The target is an Activator of Hsp90 ATPase 1 family protein from Actinomycetota.

Target sequence: MPPNDPHAHTASIAVDASPDDAFAFMASGRLQTHWALGSWDREHVEGDVYRGTSLWDGSDLYVRVTGHPELRLVDYAVGPDPDALRRVVEARVVDRAELGHDDGGSVITLTVWRTRDERPDSWARTFHAFQTEVHLIRGRLDSSSALAVGRRAREASDHGA

Starting minibinder: SARAFQIAIIKILIDALLTDPVDNFLPVLESLLNLLDEVKDDDDKRFRRKLEKIAADFEDLMKREGKGGARKEIIKQLEKELEKLEKEKAEDE

Structure prediction before any mutation:
Amino acid sequence: MPPNDPHAHTASIAVDASPDDAFAFMASGRLQTHWALGSWDREHVEGDVYRGTSLWDGSDLYVRVTGHPELRLVDYAVGPDPDALRRVVEARVVDRAELGHDDGGSVITLTVWRTRDERPDSWARTFHAFQTEVHLIRGRLDSSSALAVGRRAREASDHGA
Amino acid sequence: SARAFQIAIIKILIDALLTDPVDNFLPVLESLLNLLDEVKDDDDKRFRRKLEKIAADFEDLMKREGKGGARKEIIKQLEKELEKLEKEKAEDE
């Protein structure tokens, strides 16, 4: 995907994880500490809100993580002010079987939408940052440790209590 | 600052080697090199060349030492670079 799209960047990657495990991983703020470059080293703040450190300048950035399991979609609302977060990033998980593949796994697509105040140089960097993020996501999900973590996150949901 | 950005990149690479399958290291590093091409600072060009050398060393070590040897030695190289960058950042302040 060339970095000249004026509206959105997307980055996609195939992972070995099942769609349910991939979704659980993407929807868990606790498990995503080292793949989101704009919000690195996340700490839980309150409810579904986390605080991380920006790769760009070391400042605090907040993220609200909202999962939509029926769609295998996760919305990420981000910003420097936890009371004024903007929903500008999302992840979609697609079952490879639904695309006609017979070797299992999932495709994860990240989308970021350009805000009005996004600078052109920052927008170009964001494209490559999201390309990096999908590789980090795959690394986490392809290890047996990451698959166990995704399963535990799904099992820890309140539906089984 | 440029040093904070470079420190973050080194931490990302160390974390990938500690956490992920070792075969994921080059894809991550190569995508970070593309990110650095969008940052046109001269200090970042020197840093980019250091990462290119680390990529070359990793490939050589994978052939000679296997996955465990490559992981261990490249983490050591990255930790040395991290220490250097953190010292330089402290001196700038």

All structures and binding effects here are computed, and only experiments could confirm them.

The first variant combines P21G and V39D. Binder P21 sits in a loop against target G139 and D142, while V39 grazes target R125. The pair decreases predicted affinity, so the starting design stays the parent. Neither new residue holds a contact, and binder E38 loses its packing against target A124 and H128. Glycine may loosen the loop, though either mutation could be responsible.

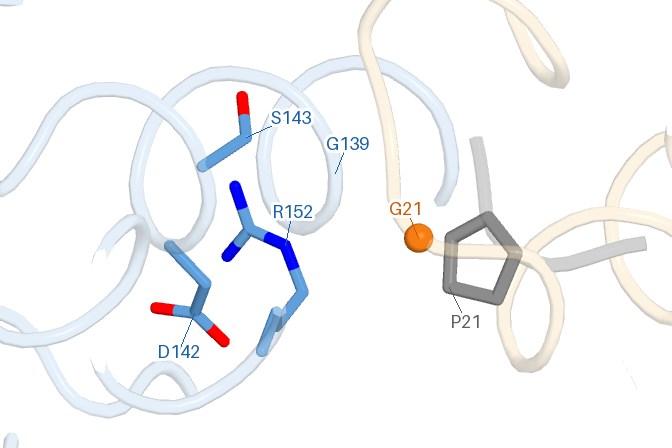
P21G near target G139 and D142, with the old side chain gray, the new one orange and target residues blue. Here and below, any dashes link polar atoms that lie close in one sampled model; some don't hold up in repeat predictions, and the text doesn't count them.

Next come N24Y and V39F. Binder N24, in helix 2, touches target G139 and hydrogen-bonds to the H135 backbone, while loop residue V39 only brushes target R125. The model rates this binder superior, and it becomes the parent. Y24 lies across target R138, G139 and D142, hydrogen-bonding to D142, and F39 reaches target W56 and R125. The rings probably cover surface that the smaller residues leave open.

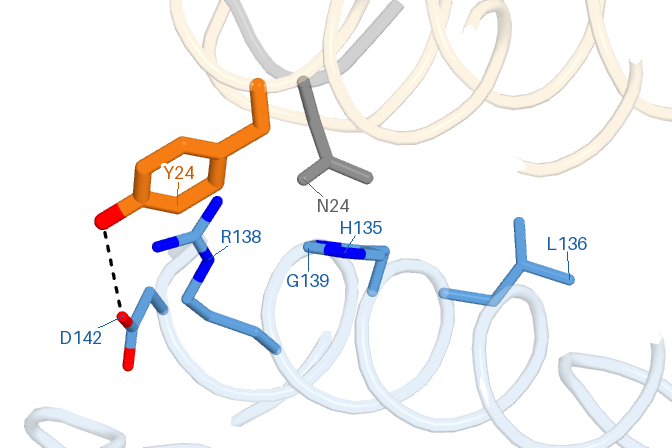
N24Y beside target R138, G139 and D142.

I12V, N34F and L35R arrive together. I12, in helix 1, touches target L136; in helix 2, N34 meets target H128, and L35 meets target W56, R125 and H128. The variant is predicted to bind far less tightly and is dropped. V12 keeps its contact, but F34 only skims target H128. R35 hydrogen-bonds to the backbone of target R125 yet brings two positive charges together, a plausible cause of the loss.

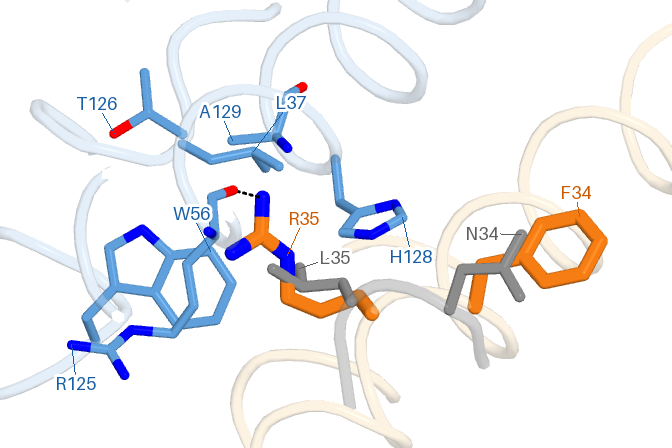
L35R and N34F near target W56, R125 and H128.

A4Y and D15S both alter helix 1, where A4 has no stable partner and D15 forms a salt bridge with target R140. The complex is expected to be about as stable as before, and the parent stays. Y4 lies along target loop residues L55 to D57 and adjoining G58, hydrogen-bonding to the S54 and G58 backbones. S15 holds target R140 by a hydrogen bond, so the added packing may offset the lost charge pair.

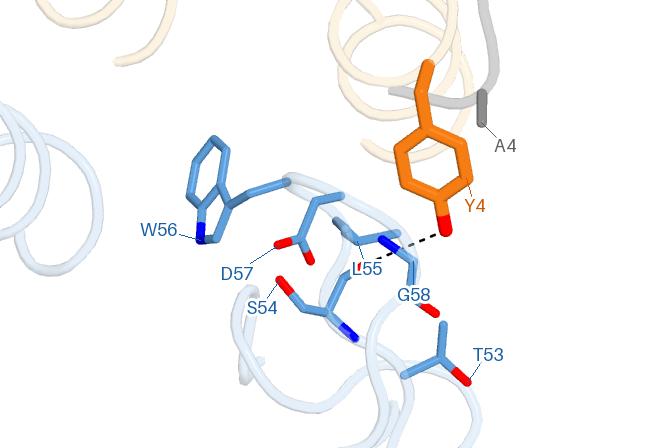
A4Y alongside target S54 through G58.

The next variant carries F5Y, D15W and Y24W. In the parent, F5 rests on target L55 and W56, D15 pairs with target R140, and Y24 hydrogen-bonds to target D142. The model says the interface weakens greatly, so none is kept. Y5 loses target L55, W15 touches target H34 and R140 without a salt bridge, and W24 keeps its neighbors but loses the hydrogen bond. Bulk seems a poor substitute for those polar interactions.

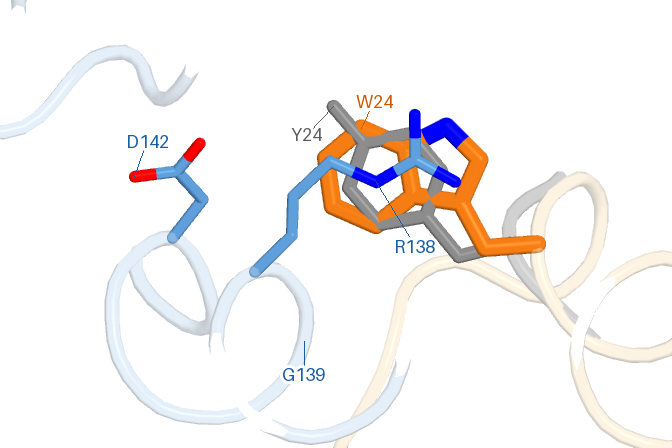
Y24W beside target R138, G139 and D142.

L32Y and E38D change helix 2, where L32 touches target T132, and E38 lies against target A124, R125 and H128, hydrogen-bonding to the histidine. This interface is predicted to bind far worse, and the parent stands. Y32 adds target L37, whereas D38 retains only a glancing contact with target R125. Aspartate may be too short, and tyrosine may crowd its site.

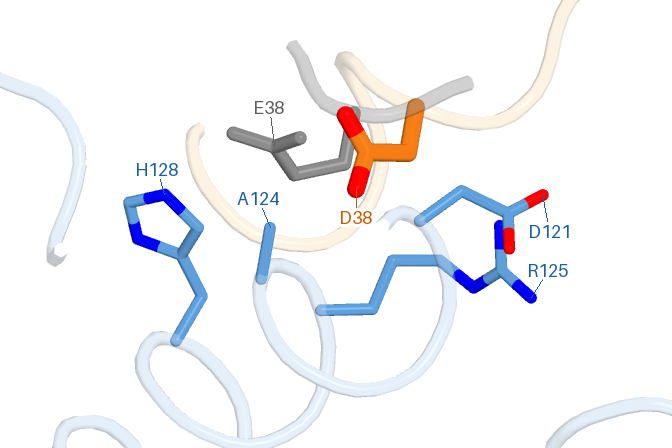
E38D near target A124, R125 and H128.

A4Y and I12V return, now with E38Q. A4 has no steady contact, I12 touches target L136, and E38 hydrogen-bonds to target H128. The combination increases predicted affinity and becomes the parent. Y4 covers target L55 through G58, V12 meets target W40 and L136, and Q38 keeps the hydrogen bond. The added tyrosine surface, this time with binder D15 intact, is a likely contributor, although no mutation is tested alone.

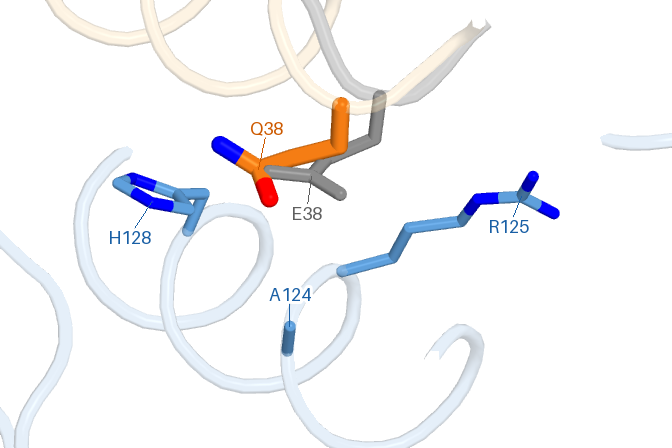
E38Q near target A124, R125 and H128.

A16V and N34P replace an alanine that grazes target R140 and an asparagine resting on target H128. Computed binding is on par with the parent, which is retained. V16 only brushes target L136 and R140, and P34 still meets target H128. The model apparently tolerates proline here, despite its tendency to disrupt helices.

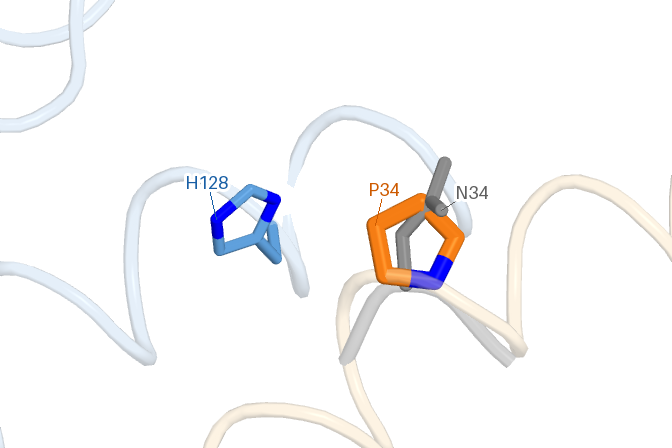
N34P beside target H128.

F5P and T19N lie toward opposite ends of helix 1. F5 now touches only target W56, and T19 makes a backbone hydrogen bond with target S143. The pair is predicted to leave binding less tight and is discarded. P5 still meets target W56, but N19 loses the hydrogen bond. That loss, or proline's smaller surface and restricted backbone, could explain the result.

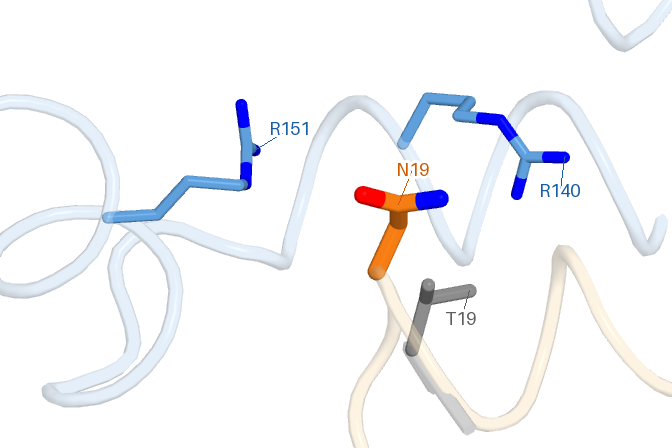
T19N near target R140 and R151.

A2S is then paired with N34P. A2 has no lasting target contact, while N34 leans on target H128. The modelled complex is about as stable as before, so the parent stays. S2 finds no partner and P34 keeps its one. Binder Q38 loses target H128 and F39 loses target R125, so the contacts do not readily explain the tie.

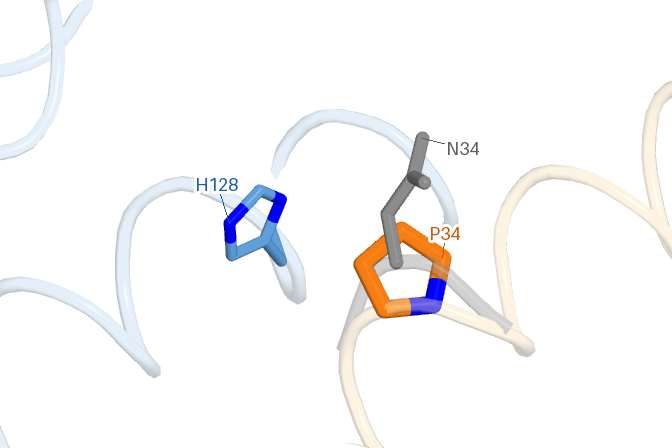
N34P and the neighboring target H128.

Another variant joins F5P with D42P. F5 sits against target W56, and D42, in helix 3, makes no steady contact. The model says the interface weakens, and neither is kept. P5 retains its partner and P42 gains none. Both variants containing F5P fare worse, which casts suspicion on that proline without isolating it.

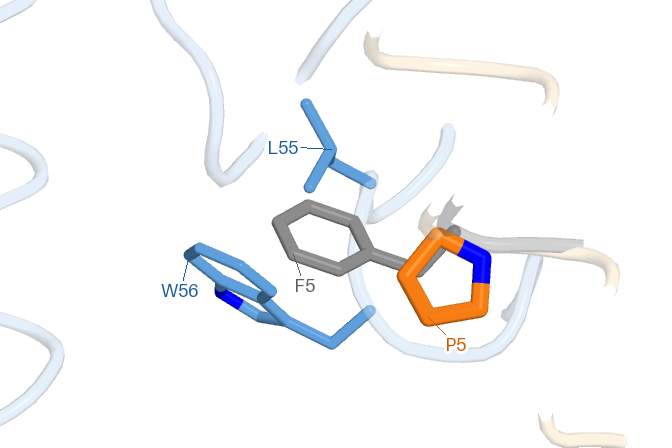
F5P near target L55 and W56.

P27S and L32K alter helix 2 residues that touch target H135 and T132, respectively. Predicted binding is far worse, and the variant is dropped. The model cannot place this binder reliably, leaving no contacts to interpret. One possibility is that lysine puts a charge where leucine's nonpolar packing supports the fold or interface.

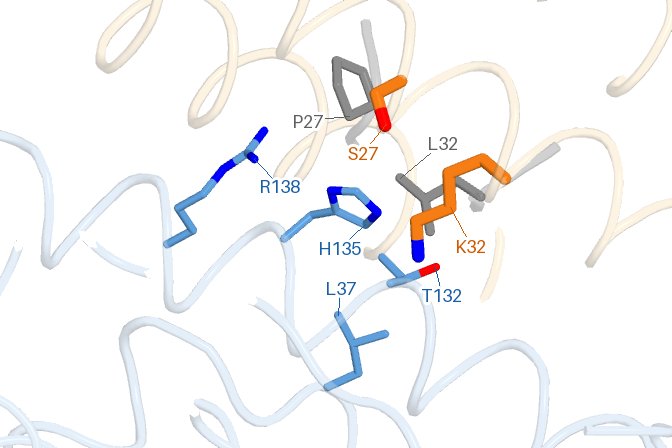
L32K and P27S with target T132 and H135.

P27A comes with L35N. P27 touches target H135, and L35 nestles among target W56, R125, H128 and A129. Predicted affinity is essentially unaltered, and the parent remains. A27 keeps its contact, while N35 hydrogen-bonds to target T132 and the H128 and A129 backbones. These bonds may compensate for contacts lost by binder Q38 and F39.

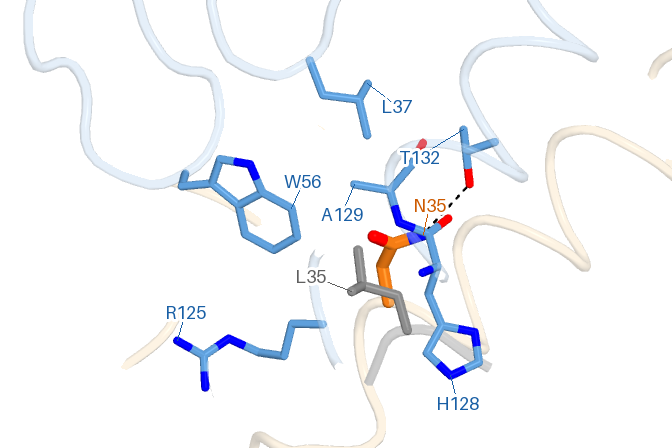
L35N among target W56, H128, A129 and T132.

D20G and N34Y follow. Loop residue D20 touches target G139 and forms a salt bridge with target R140, while N34 meets target H128. In predicted binding, the variant is inferior to the parent and is set aside. Y34 keeps its contact, but G20 merely skims target G139 and S143. Losing the salt bridge is the simplest explanation.

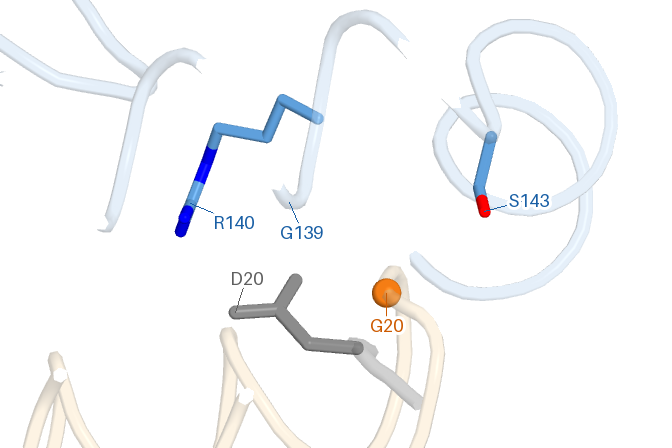
D20G near target G139, R140 and S143.

Y4M and F5Y change neighbors: Y4 spans target L55 through G58, and F5 touches target W56. The binder is expected to hold less tightly, so both are dropped. M4 reaches only target D57 and G58, while Y5 stays on target W56. Methionine probably covers this loop less well than a flat ring, though the hydroxyl at position 5 may also cost something.

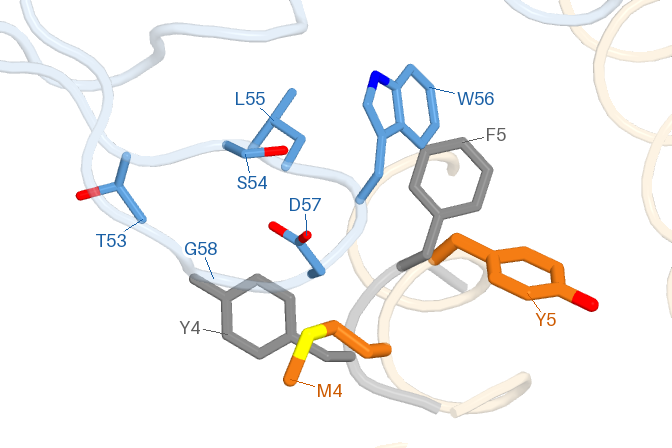
Y4M and F5Y alongside target L55 through G58.

S31D, L35I and Q38L run along helix 2. S31 hydrogen-bonds to target T132, L35 contacts target W56, R125, H128 and A129, and Q38 hydrogen-bonds to target H128. The complex is predicted to be about as stable as before, leaving the parent in place. D31 bonds to target H135 and the T132 backbone, I35 keeps only target W56 and H128, and L38 rests on target A124 and R125. Gains and losses plausibly cancel.

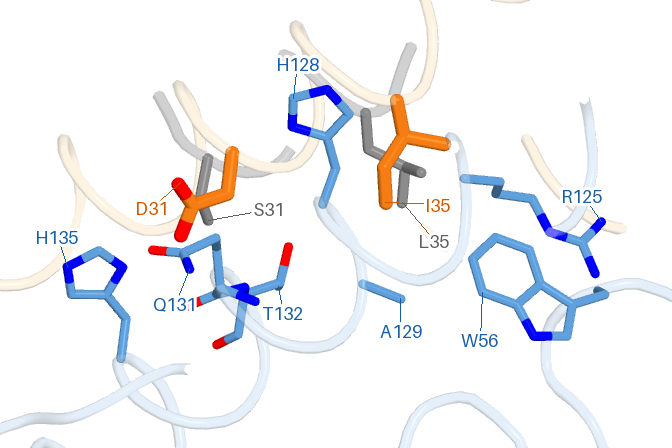
L35I and S31D near target W56, H128, T132 and H135.

The best design overall carries A4Y, I12V, N24Y, E38Q and V39F. It has a confidently modelled interface and is predicted to bind far better than the start.

Final sequence: SARYFQIAIIKVLIDALLTDPVDYFLPVLESLLNLLDQFKDDDDKRFRRKLEKIAADFEDLMKREGKGGARKEIIKQLEKELEKLEKEKAEDE

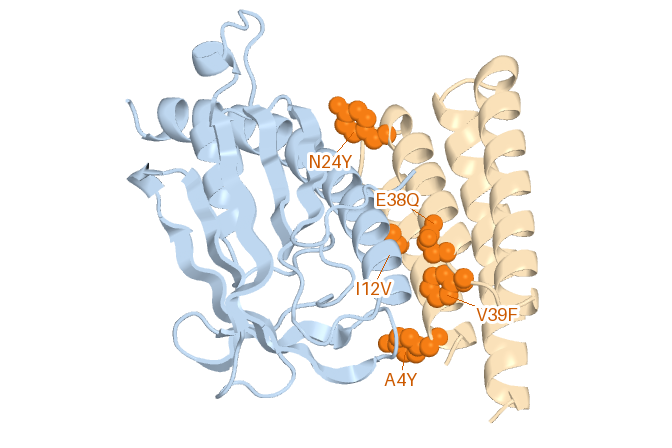
The final complex, with the target pale blue, the binder pale orange and side chains that differ from the start as orange spheres.

For this target, the predictions favor aromatic binder residues around the interface's edges: Y4 along target L55 through G58, Y24 hydrogen-bonded to target D142, and F39 against target R125. They also favor acidic D15 and D20 facing target R140, with nonpolar F5, V12 and L32 against target W56, L136 and T132, respectively. Binder position 38 appears to need more reach than aspartate offers, while position 35 accepts leucine, isoleucine or a hydrogen-bonding asparagine.

The predictions disfavor variants with positive charge at binder position 32 or 35, tyrosine at 32, proline or tyrosine at 5, glycine at 20 or 21, or tryptophan at 15 and 24. Since every variant combines mutations, each of these preferences remains an inference.